Engineer: The target is a TolC family protein from Synergistales; the sequence may be only one domain of it.
Target sequence: MVFRLDLTLPLSDGGRARAERARAEASLARARSALSAEERALEEELDLARNRWERAAALERSARKQVVQADEEFRVTLLMYEEGYGSQLDVMEAQTEQQRARTEELEAVRGMCLALVDMRRAMGVYGVEEVFP
Starting binder sequence: MSKKIKEIVKEFLGRMKRMAEYYDNEELKAIAKKFEEVLEAKDDEEEFTKDDIEALSAIAEAFEEELAKL

Here is the predicted structure of the unmutated complex.
């Protein structure tokens, strides 16, 4: 007859030990699922922040082209007026458009600043280590 | 992914410098220089830390505030 000194099967406790282990395993599974969900949410937040940046950058490029065009139109319109062609109203309209275009460019760069702040917020919520261990 | 962030930050610095030069504004130039210093403290192979991103973000926010005064 083989006898082990570590016999630890109290008959009154067998079901309790299994229940406690099952509960612990379920708790671990829930924790792993929550971590995986957080990782996906972080990647989505980072993708959204990147897309906002690219959109803001595209708007700035468009606004910059409008500034270049408005500057040229003002220059030509002013020159023609000084040579006796066109009207003072034409010059004033060209100058107004020039000021509008520059304001749009300034606002677009402000948008890029705010997009970078959004990037920081996305990274701060989830932590880089949880996404890229 | 950190390479994408560095490309975004480098492109943004270029815009900051152009705006500062266009308006000939010394405060904008100083803020852009601070932004550049954070970027240049890292080798191209080094990753941005959370502290680096927070610094760059705070400087960008300061730049936005100065632009709003124009």
């Amino acid at each position: 007859m083989v006898f082990r000194l570590d016999l630890t099967l109290p008959l009154s406790d067998g079901g309790r030990a299994r229940a406690e282990r099952a509960r612990a395993e379920a708790s671990l599974a829930r924790a792993r699922s929550a971590l995986s969900a957080e990782e996906r949410a972080l990647e989505e937040e980072l993708d959204l922040a990147r897309n906002r940046w690219e959109r803001a950058a595209a708007l700035e490029r468009s606004a910059r082209k409008q500034v270049v065009q408005a500057d040229e139109e003002f220059r030509v319109t002013l020159l023609m007026y000084e040579e006796g062609y066109g009207s003072q109203l034409d010059v004033m309209e060209a100058q107004t458009e020039q000021q509008r275009a520059r304001t749009e460019e300034l606002e677009a760069v402000r948008g890029m600043c705010l997009a970078l702040v959004d990037m920081r917020r996305a990274m701060g919520v989830y932590g880089v280590e949880e996404v890229f261990p | 992914m950190s390479k994408k962030i560095k490309e975004i930050v480098k492109e943004f610095l270029g815009r900051m410098k152009r705006m500062a030069e266009y308006y000939d504004n010394e405060e904008l130039k100083a803020i852009a220089k601070k932004f550049e210093e954070v970027l240049e403290a890292k080798d191209d192979e080094e990753e941005f830390t959370k502290d680096d991103i927070e610094a760059l973000s705070a400087i960008a926010e300061a730049f936005e505030e100065e632009l709003a005064k124009l």
Nothing here was measured at the bench: the structures and every effect on binding are model predictions. First round, with the starting design as the baseline: tell me if phenylalanine in place of Ile5 and alanine in place of Ile8 compromise binding.

Analyst: They don't; binding is predicted to strengthen, and both edits carry forward into the baseline. Both positions are in the binder's helix 1. Ile5 packed against the target's Met123, and Phe5 keeps that contact while reaching Val128 and Phe132. Ala8 still touches the target's Trp53, as Ile8 did. The larger aromatic ring probably covers more of a greasy patch, but the edits came together, so neither can take the credit.

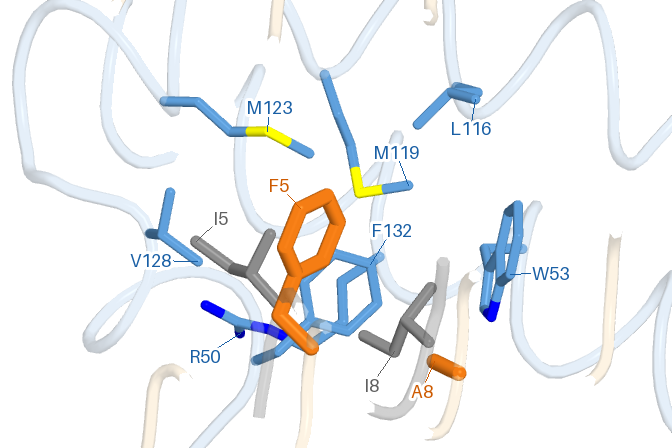
Close-up of phenylalanine in place of Ile5 and alanine in place of Ile8, old side chains gray, new ones orange, and target residues including Trp53, Met123, Val128 and Phe132 blue. Here and below, any dashes link polar atoms that lie close in one sampled model; a bond that most other predictions lack is treated as absent in the text.

Engineer: Next, still in helix 1: tell me whether aspartate in place of Arg18 and glutamine in place of Tyr23 affect how the binder binds the target.

Analyst: They don't appear to; the predicted binding is about level, and the baseline stays as it was. Arg18 sat near the target's Arg64, two positive charges together, and Asp18 turns that into a salt bridge. Residue 23 makes only slight contact in either form, with the target's Leu106. Meanwhile the binder's Arg15 loses its salt bridge to the target's Glu60, so a charge pair gained may be offset by one lost.

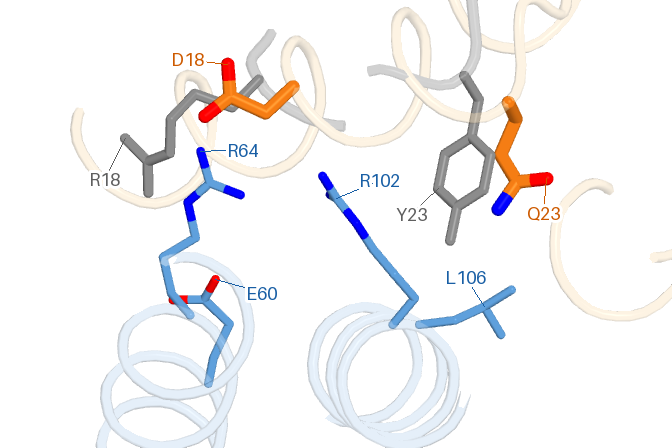
Close-up of aspartate in place of Arg18 and glutamine in place of Tyr23, with the target's Glu60, Arg64, Arg102 and Leu106.

Engineer: Would tryptophan in place of Arg15, in helix 1, and asparagine in place of Glu64, in helix 3, strengthen how the binder grips the target?

Analyst: No, the prediction is far worse, and neither edit is kept. In the baseline, Arg15 packs on the target's Glu60 and Met112 and pairs with Glu60's negative charge. Glu64 pairs with the target's Arg110 and lies against Cys113 and Leu114. The model finds no placement of the edited binder it can trust, so there are no new contacts to compare. Both edits remove a charge that has an opposite partner, which may contribute, but this round can't say which one matters more.

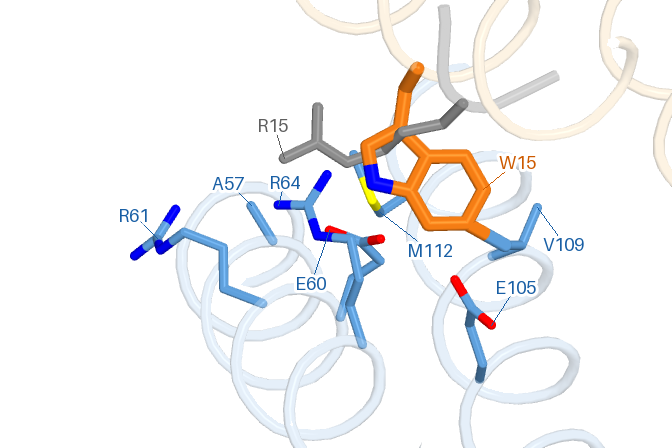
Close-up of tryptophan in place of Arg15, with target residues including Glu60, Arg61, Arg64 and Met112.

Engineer: Now helix 3 alone. Tell me if glutamine in place of Glu54 and tryptophan in place of Ala60 compromise binding.

Analyst: Yes, binding is predicted to be badly compromised, and the baseline is unchanged. Glu54 makes a salt bridge with the target's Arg120, and Ala60 is a small residue resting on the target's Cys113. Again the model offers no reliable pose for the edited design. A bulky tryptophan may not fit where an alanine sits so close to the target, though the glutamine, which gives up a charge, changed at the same time.

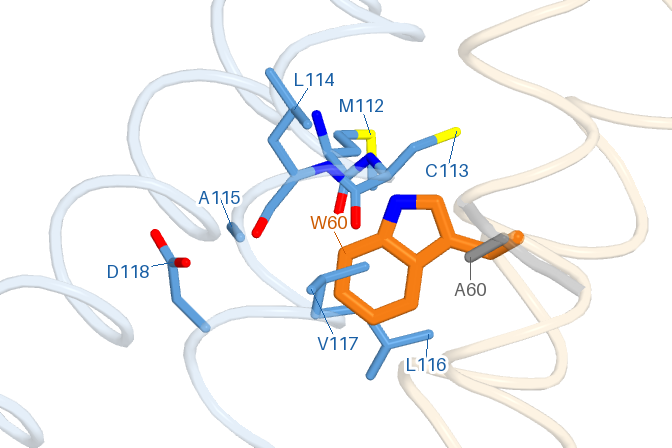
Close-up of tryptophan in place of Ala60, laid onto the earlier design's pose, with target residues including Met112, Cys113, Leu116 and Val117.

Engineer: Tell me whether phenylalanine in place of Met19, in helix 1, and methionine in place of Leu67, in helix 3, affect how the binder binds the target.

Analyst: They seem to: binding is predicted to weaken, and both edits are dropped. Met19 packs on the target's Glu105, Leu106 and Val109, and Phe19 loses Val109. Met67 keeps all of Leu67's neighbors, namely Leu106, Val109 and Arg110. The lost Val109 contact may be part of the cost, but the contacts change too little to settle it, and the two edits aren't separated.

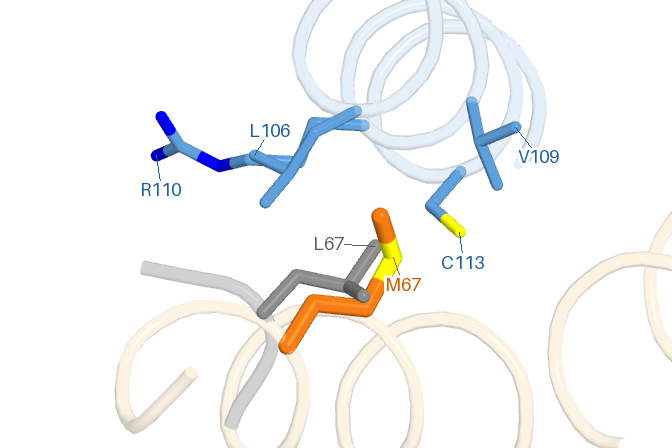
Close-up of methionine in place of Leu67, with the target's Leu106, Val109, Arg110 and Cys113.

Engineer: Would serine in place of Val9 and leucine in place of Phe12, both in helix 1, strengthen how the binder grips the target?

Analyst: Yes, the predicted grip strengthens, and both edits join the baseline alongside Phe5 and Ala8. Val9 had no lasting contact with the target, and Ser9 only grazes Leu116. Phe12 packed on the target's Trp53, Met112 and Cys113; Leu12 keeps all three and adds Leu116. Around them, the binder's Glu11 now meets Trp53 and its Arg15 meets Val109, while Ser57 loses a hydrogen bond to the backbone of Leu116. A smaller greasy side chain may simply nestle better here, though the serine's share is unknown.

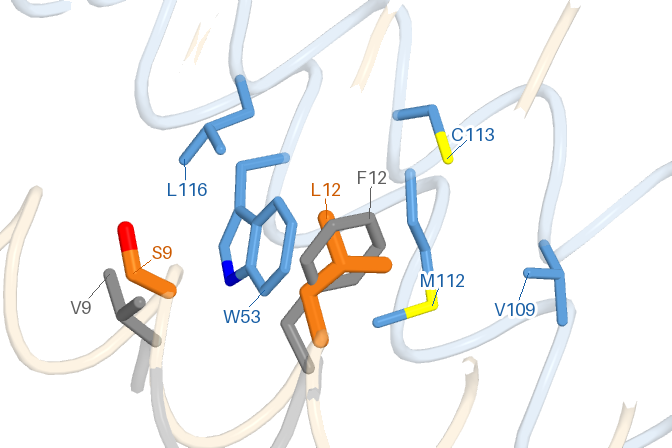
Close-up of serine in place of Val9 and leucine in place of Phe12, with the target's Trp53, Val109, Met112, Cys113 and Leu116.

Engineer: On that new baseline, tell me if leucine in place of Arg18, in helix 1, and methionine in place of Leu56, in helix 3, compromise binding.

Analyst: No, binding is predicted to stay about where it was, and the baseline stands. Arg18 now has salt bridges to the target's Glu60 and Glu105, but it also lies against the like-charged Arg64. Leu18 keeps only the packing on Arg64. Residue 56 merely skims the target's Leu116 in both versions. Losing the attractions and the repulsion together may roughly cancel out.

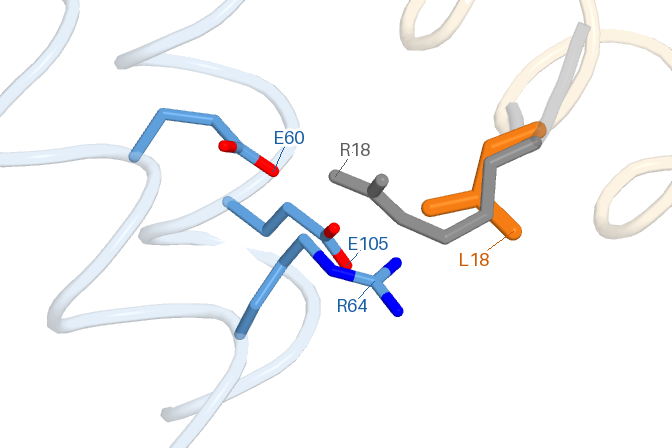
Close-up of leucine in place of Arg18, with the target's Glu60, Arg64 and Glu105.

Engineer: Two more in helix 1. Tell me whether glutamate in place of Lys4 and isoleucine in place of Met19 affect how the binder binds the target.

Analyst: They don't appear to; the prediction is level and the baseline holds. Lys4 packs on the target's Arg50 despite their matching charges, and Glu4 adds a salt bridge there. Ile19 touches the same target residues as Met19 does, Glu105 and Val109. The contacts don't explain why the new salt bridge brings no visible gain.

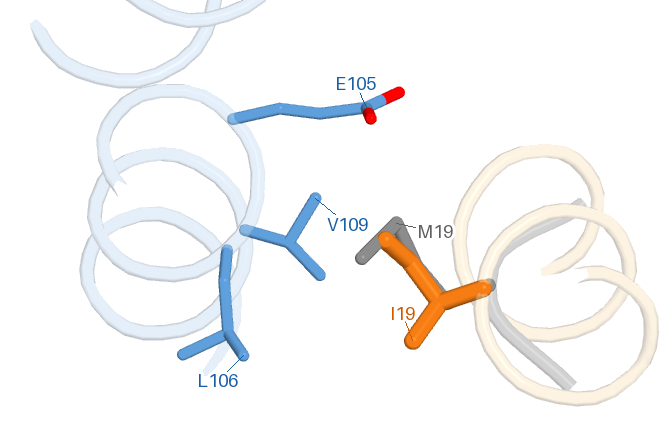
Close-up of isoleucine in place of Met19, with the target's Glu105, Leu106 and Val109.

Engineer: Would aspartate in place of Glu47, in a loop, and isoleucine in place of Glu64, in helix 3, strengthen how the binder grips the target?

Analyst: No, binding is expected to stay roughly the same, so the baseline is kept. Residue 47 has no lasting target contact either way. Ile64 still packs on the target's Arg110, Cys113 and Leu114 but gives up the salt bridge to Arg110. Its greasy surface may make up for the missing charge. This also bears on the asparagine tried earlier: losing the charge at 64 doesn't by itself look ruinous.

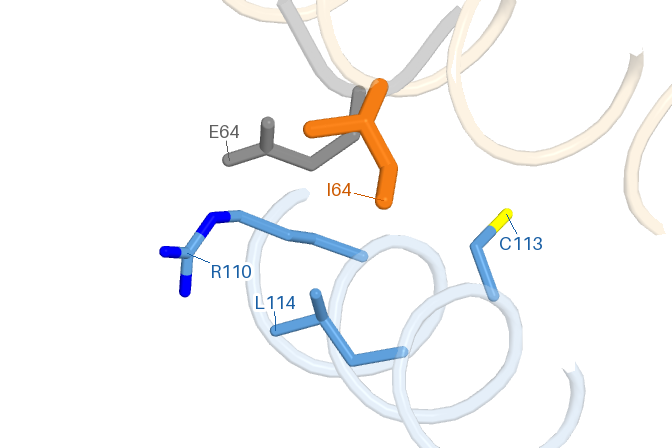
Close-up of isoleucine in place of Glu64, with the target's Arg110, Cys113 and Leu114.

Engineer: Tell me if leucine in place of Ala8, in helix 1, and glutamine in place of Ile53, in helix 3, compromise binding.

Analyst: No, the predicted binding is intact, with no improvement to carry forward. Leu8 packs on the target's Trp53 and Met119, just as Ala8 does. Ile53 lay against the target's Arg120 and Phe132; Gln53 trades that for a hydrogen bond to Arg120. One polar contact may be compensating for lost greasy packing.

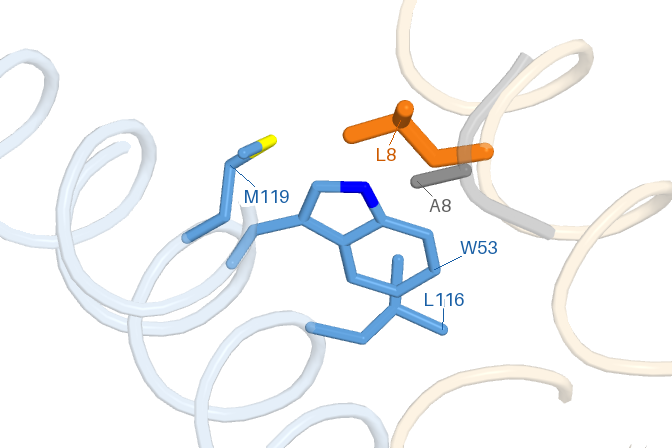
Close-up of leucine in place of Ala8, with the target's Trp53, Leu116 and Met119.

Engineer: Back to helix 1 only. Tell me whether arginine in place of Lys4 and valine in place of Tyr22 affect how the binder binds the target.

Analyst: Neither appears to matter much: the prediction is about even, and the baseline remains. Arg4 packs on the target's Arg50 as Lys4 does, still positive beside positive. Tyr22 packs on the target's Arg102, whereas Val22 has no steady partner. That tyrosine contact probably contributes little.

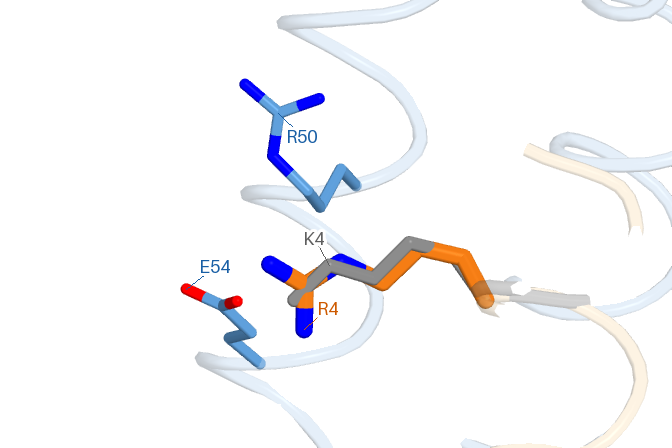
Close-up of arginine in place of Lys4, with the target's Arg50 and Glu54.

Engineer: Would lysine in place of Tyr22, in helix 1, and alanine in place of Ser57, in helix 3, strengthen how the binder grips the target?

Analyst: No, the modelled binding stays roughly where it was, and the baseline is unchanged. Lys22 leaves the target's Arg102 and forms a salt bridge with Glu105, but the binder's Arg18 loses its own salt bridge to that same residue. Ala57 still packs on the target's Arg120. One positive side chain seems to replace another at Glu105, which would leave little net gain.

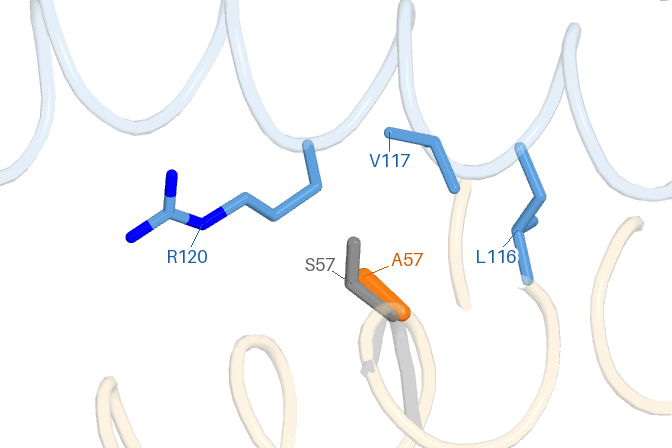
Close-up of alanine in place of Ser57, with the target's Leu116, Val117 and Arg120.

Engineer: Tell me if isoleucine in place of Ala8 and arginine in place of Tyr22, both in helix 1, compromise binding.

Analyst: No, binding is predicted to hold at about the same level, and the baseline isn't replaced. Ile8 keeps Ala8's contacts with the target's Trp53 and Met119. Arg22 pairs with the target's Glu105 while still packing on Arg102, a like charge. Once more Arg18 loses its link to Glu105, so the same kind of exchange may be at work.

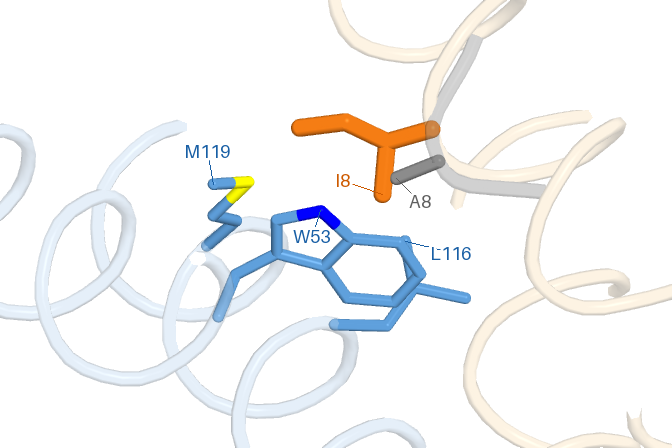
Close-up of isoleucine in place of Ala8, with the target's Trp53, Leu116 and Met119.

Engineer: Tell me whether tryptophan in place of Met1, in the loop at the start of the chain, and aspartate in place of Leu67, in helix 3, affect how the binder binds the target.

Analyst: They seem to: binding is predicted to weaken, and both are discarded. Trp1 keeps Met1's contacts with the target's Leu46 and Met123 and adds Arg50 and Phe132. Asp67 still meets the target's Leu106 and Arg110 but loses Val109. A charged side chain probably suits the greasy Leu106 and Val109 poorly, although the tryptophan can't be cleared, since it changed in the same round.

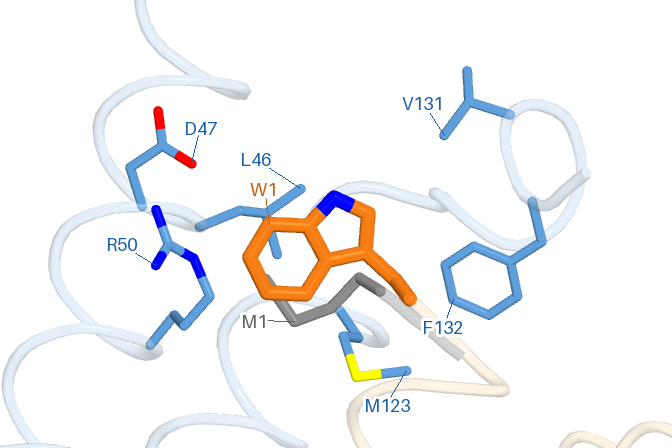
Close-up of tryptophan in place of Met1, with target residues including Leu46, Arg50, Met123 and Phe132.

Engineer: Would methionine in place of Phe5, in helix 1, and leucine in place of Glu54, in helix 3, strengthen how the binder grips the target?

Analyst: No, the prediction is about equal, so Phe5 and Glu54 stay. Met5 holds on to the target's Leu116, Met119 and Met123 but drops Arg120. Leu54 loses the salt bridge to Arg120 and packs instead on the target's Val125, Tyr126 and Gly127. New greasy contact may be paying for the lost charge pair.

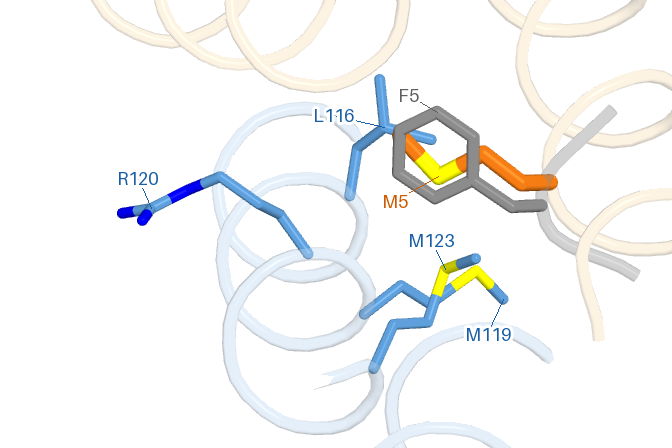
Close-up of methionine in place of Phe5, with the target's Leu116, Met119, Arg120 and Met123.

Engineer: Tell me if proline in place of Ser2, at the start of helix 1, and methionine in place of Glu47, in a loop, compromise binding.

Analyst: No, binding is predicted to be intact, at much the same level, and the baseline carries on. Ser2 packs on the target's Phe132, and Pro2 adds Met123. Met47 also reaches Phe132, where Glu47 touched nothing steadily. The contacts don't explain why these additions fail to show as a gain.

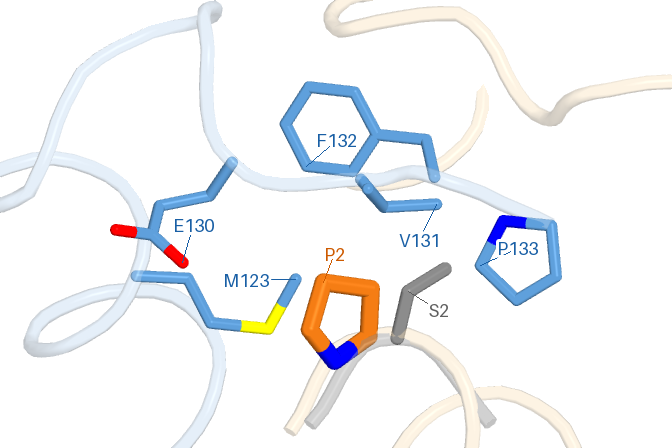
Close-up of proline in place of Ser2, with target residues including Met123, Val131 and Phe132.

Engineer: Tell me whether aspartate in place of Tyr22, in helix 1, and tyrosine in place of Phe63, in helix 3, affect how the binder binds the target.

Analyst: They don't appear to; predicted binding is about the same, and the baseline is kept. Asp22 swaps packing on the target's Arg102 for a salt bridge with Arg64, but it also sits near the negative Glu105. Tyr63 packs on the target's Cys113 just as Phe63 does. At position 22, attraction and repulsion may be balancing out.

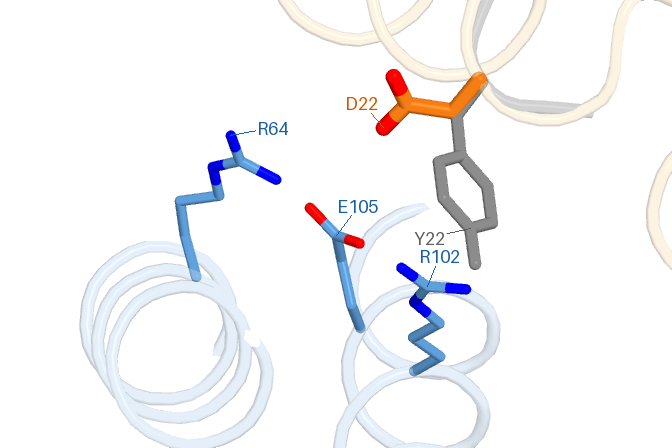
Close-up of aspartate in place of Tyr22, with the target's Arg64, Arg102 and Glu105.

Engineer: So which design comes out on top?

Analyst: The baseline from the round that brought in Ser9 and Leu12. It differs from the start by Phe5, Ala8, Ser9 and Leu12, and is predicted to bind far better than the starting design.
Final binder sequence: MSKKFKEASKELLGRMKRMAEYYDNEELKAIAKKFEEVLEAKDDEEEFTKDDIEALSAIAEAFEEELAKL

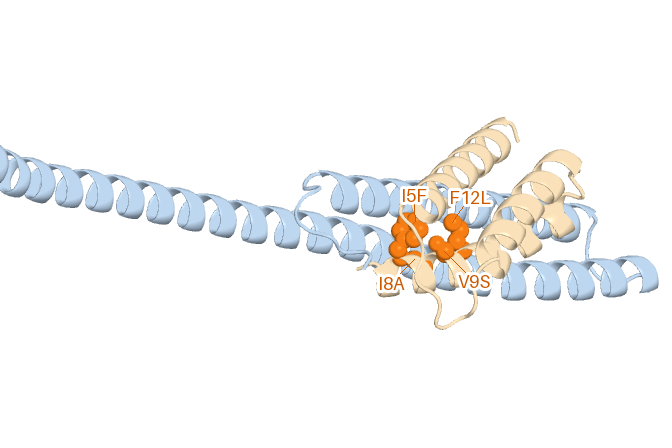
The whole final complex, with the target pale blue, the binder pale orange, and the side chains that differ from the start shown as orange spheres.

Engineer: What does this target want from a binder?

Analyst: The predictions favor a greasy face on helix 1. Position 5 wants a sizable nonpolar side chain against the target's Leu116, Met119 and Met123; phenylalanine arrived with a gain, and methionine came out level. Position 12 suits leucine, set among Trp53, Met112, Cys113 and Leu116. Position 8 takes alanine, leucine or isoleucine about equally. At 19, methionine and isoleucine look interchangeable, while phenylalanine appeared in a weaker design.

On helix 3, keep Leu67 beside Leu106 and Val109: both designs that replaced it were predicted to be weaker, though each carried a second edit. Keep Ala60 small, and keep Arg15 on helix 1 near Glu60. Tryptophan at either place came with a collapse in the prediction, again alongside another edit.

Charge seems more negotiable. Glu64 and Glu54 pair with Arg110 and Arg120, yet a greasy residue at either was tolerated; the polar, uncharged replacements appeared only in the two collapsed designs, so they remain suspect rather than condemned. Positions 4, 18 and 22 accept very different side chains, so they are poor places to look for large gains.

The broad lesson is to fit the greasy center first, avoid forcing bulk into tight spots, and not expect each added contact or salt bridge to improve the prediction.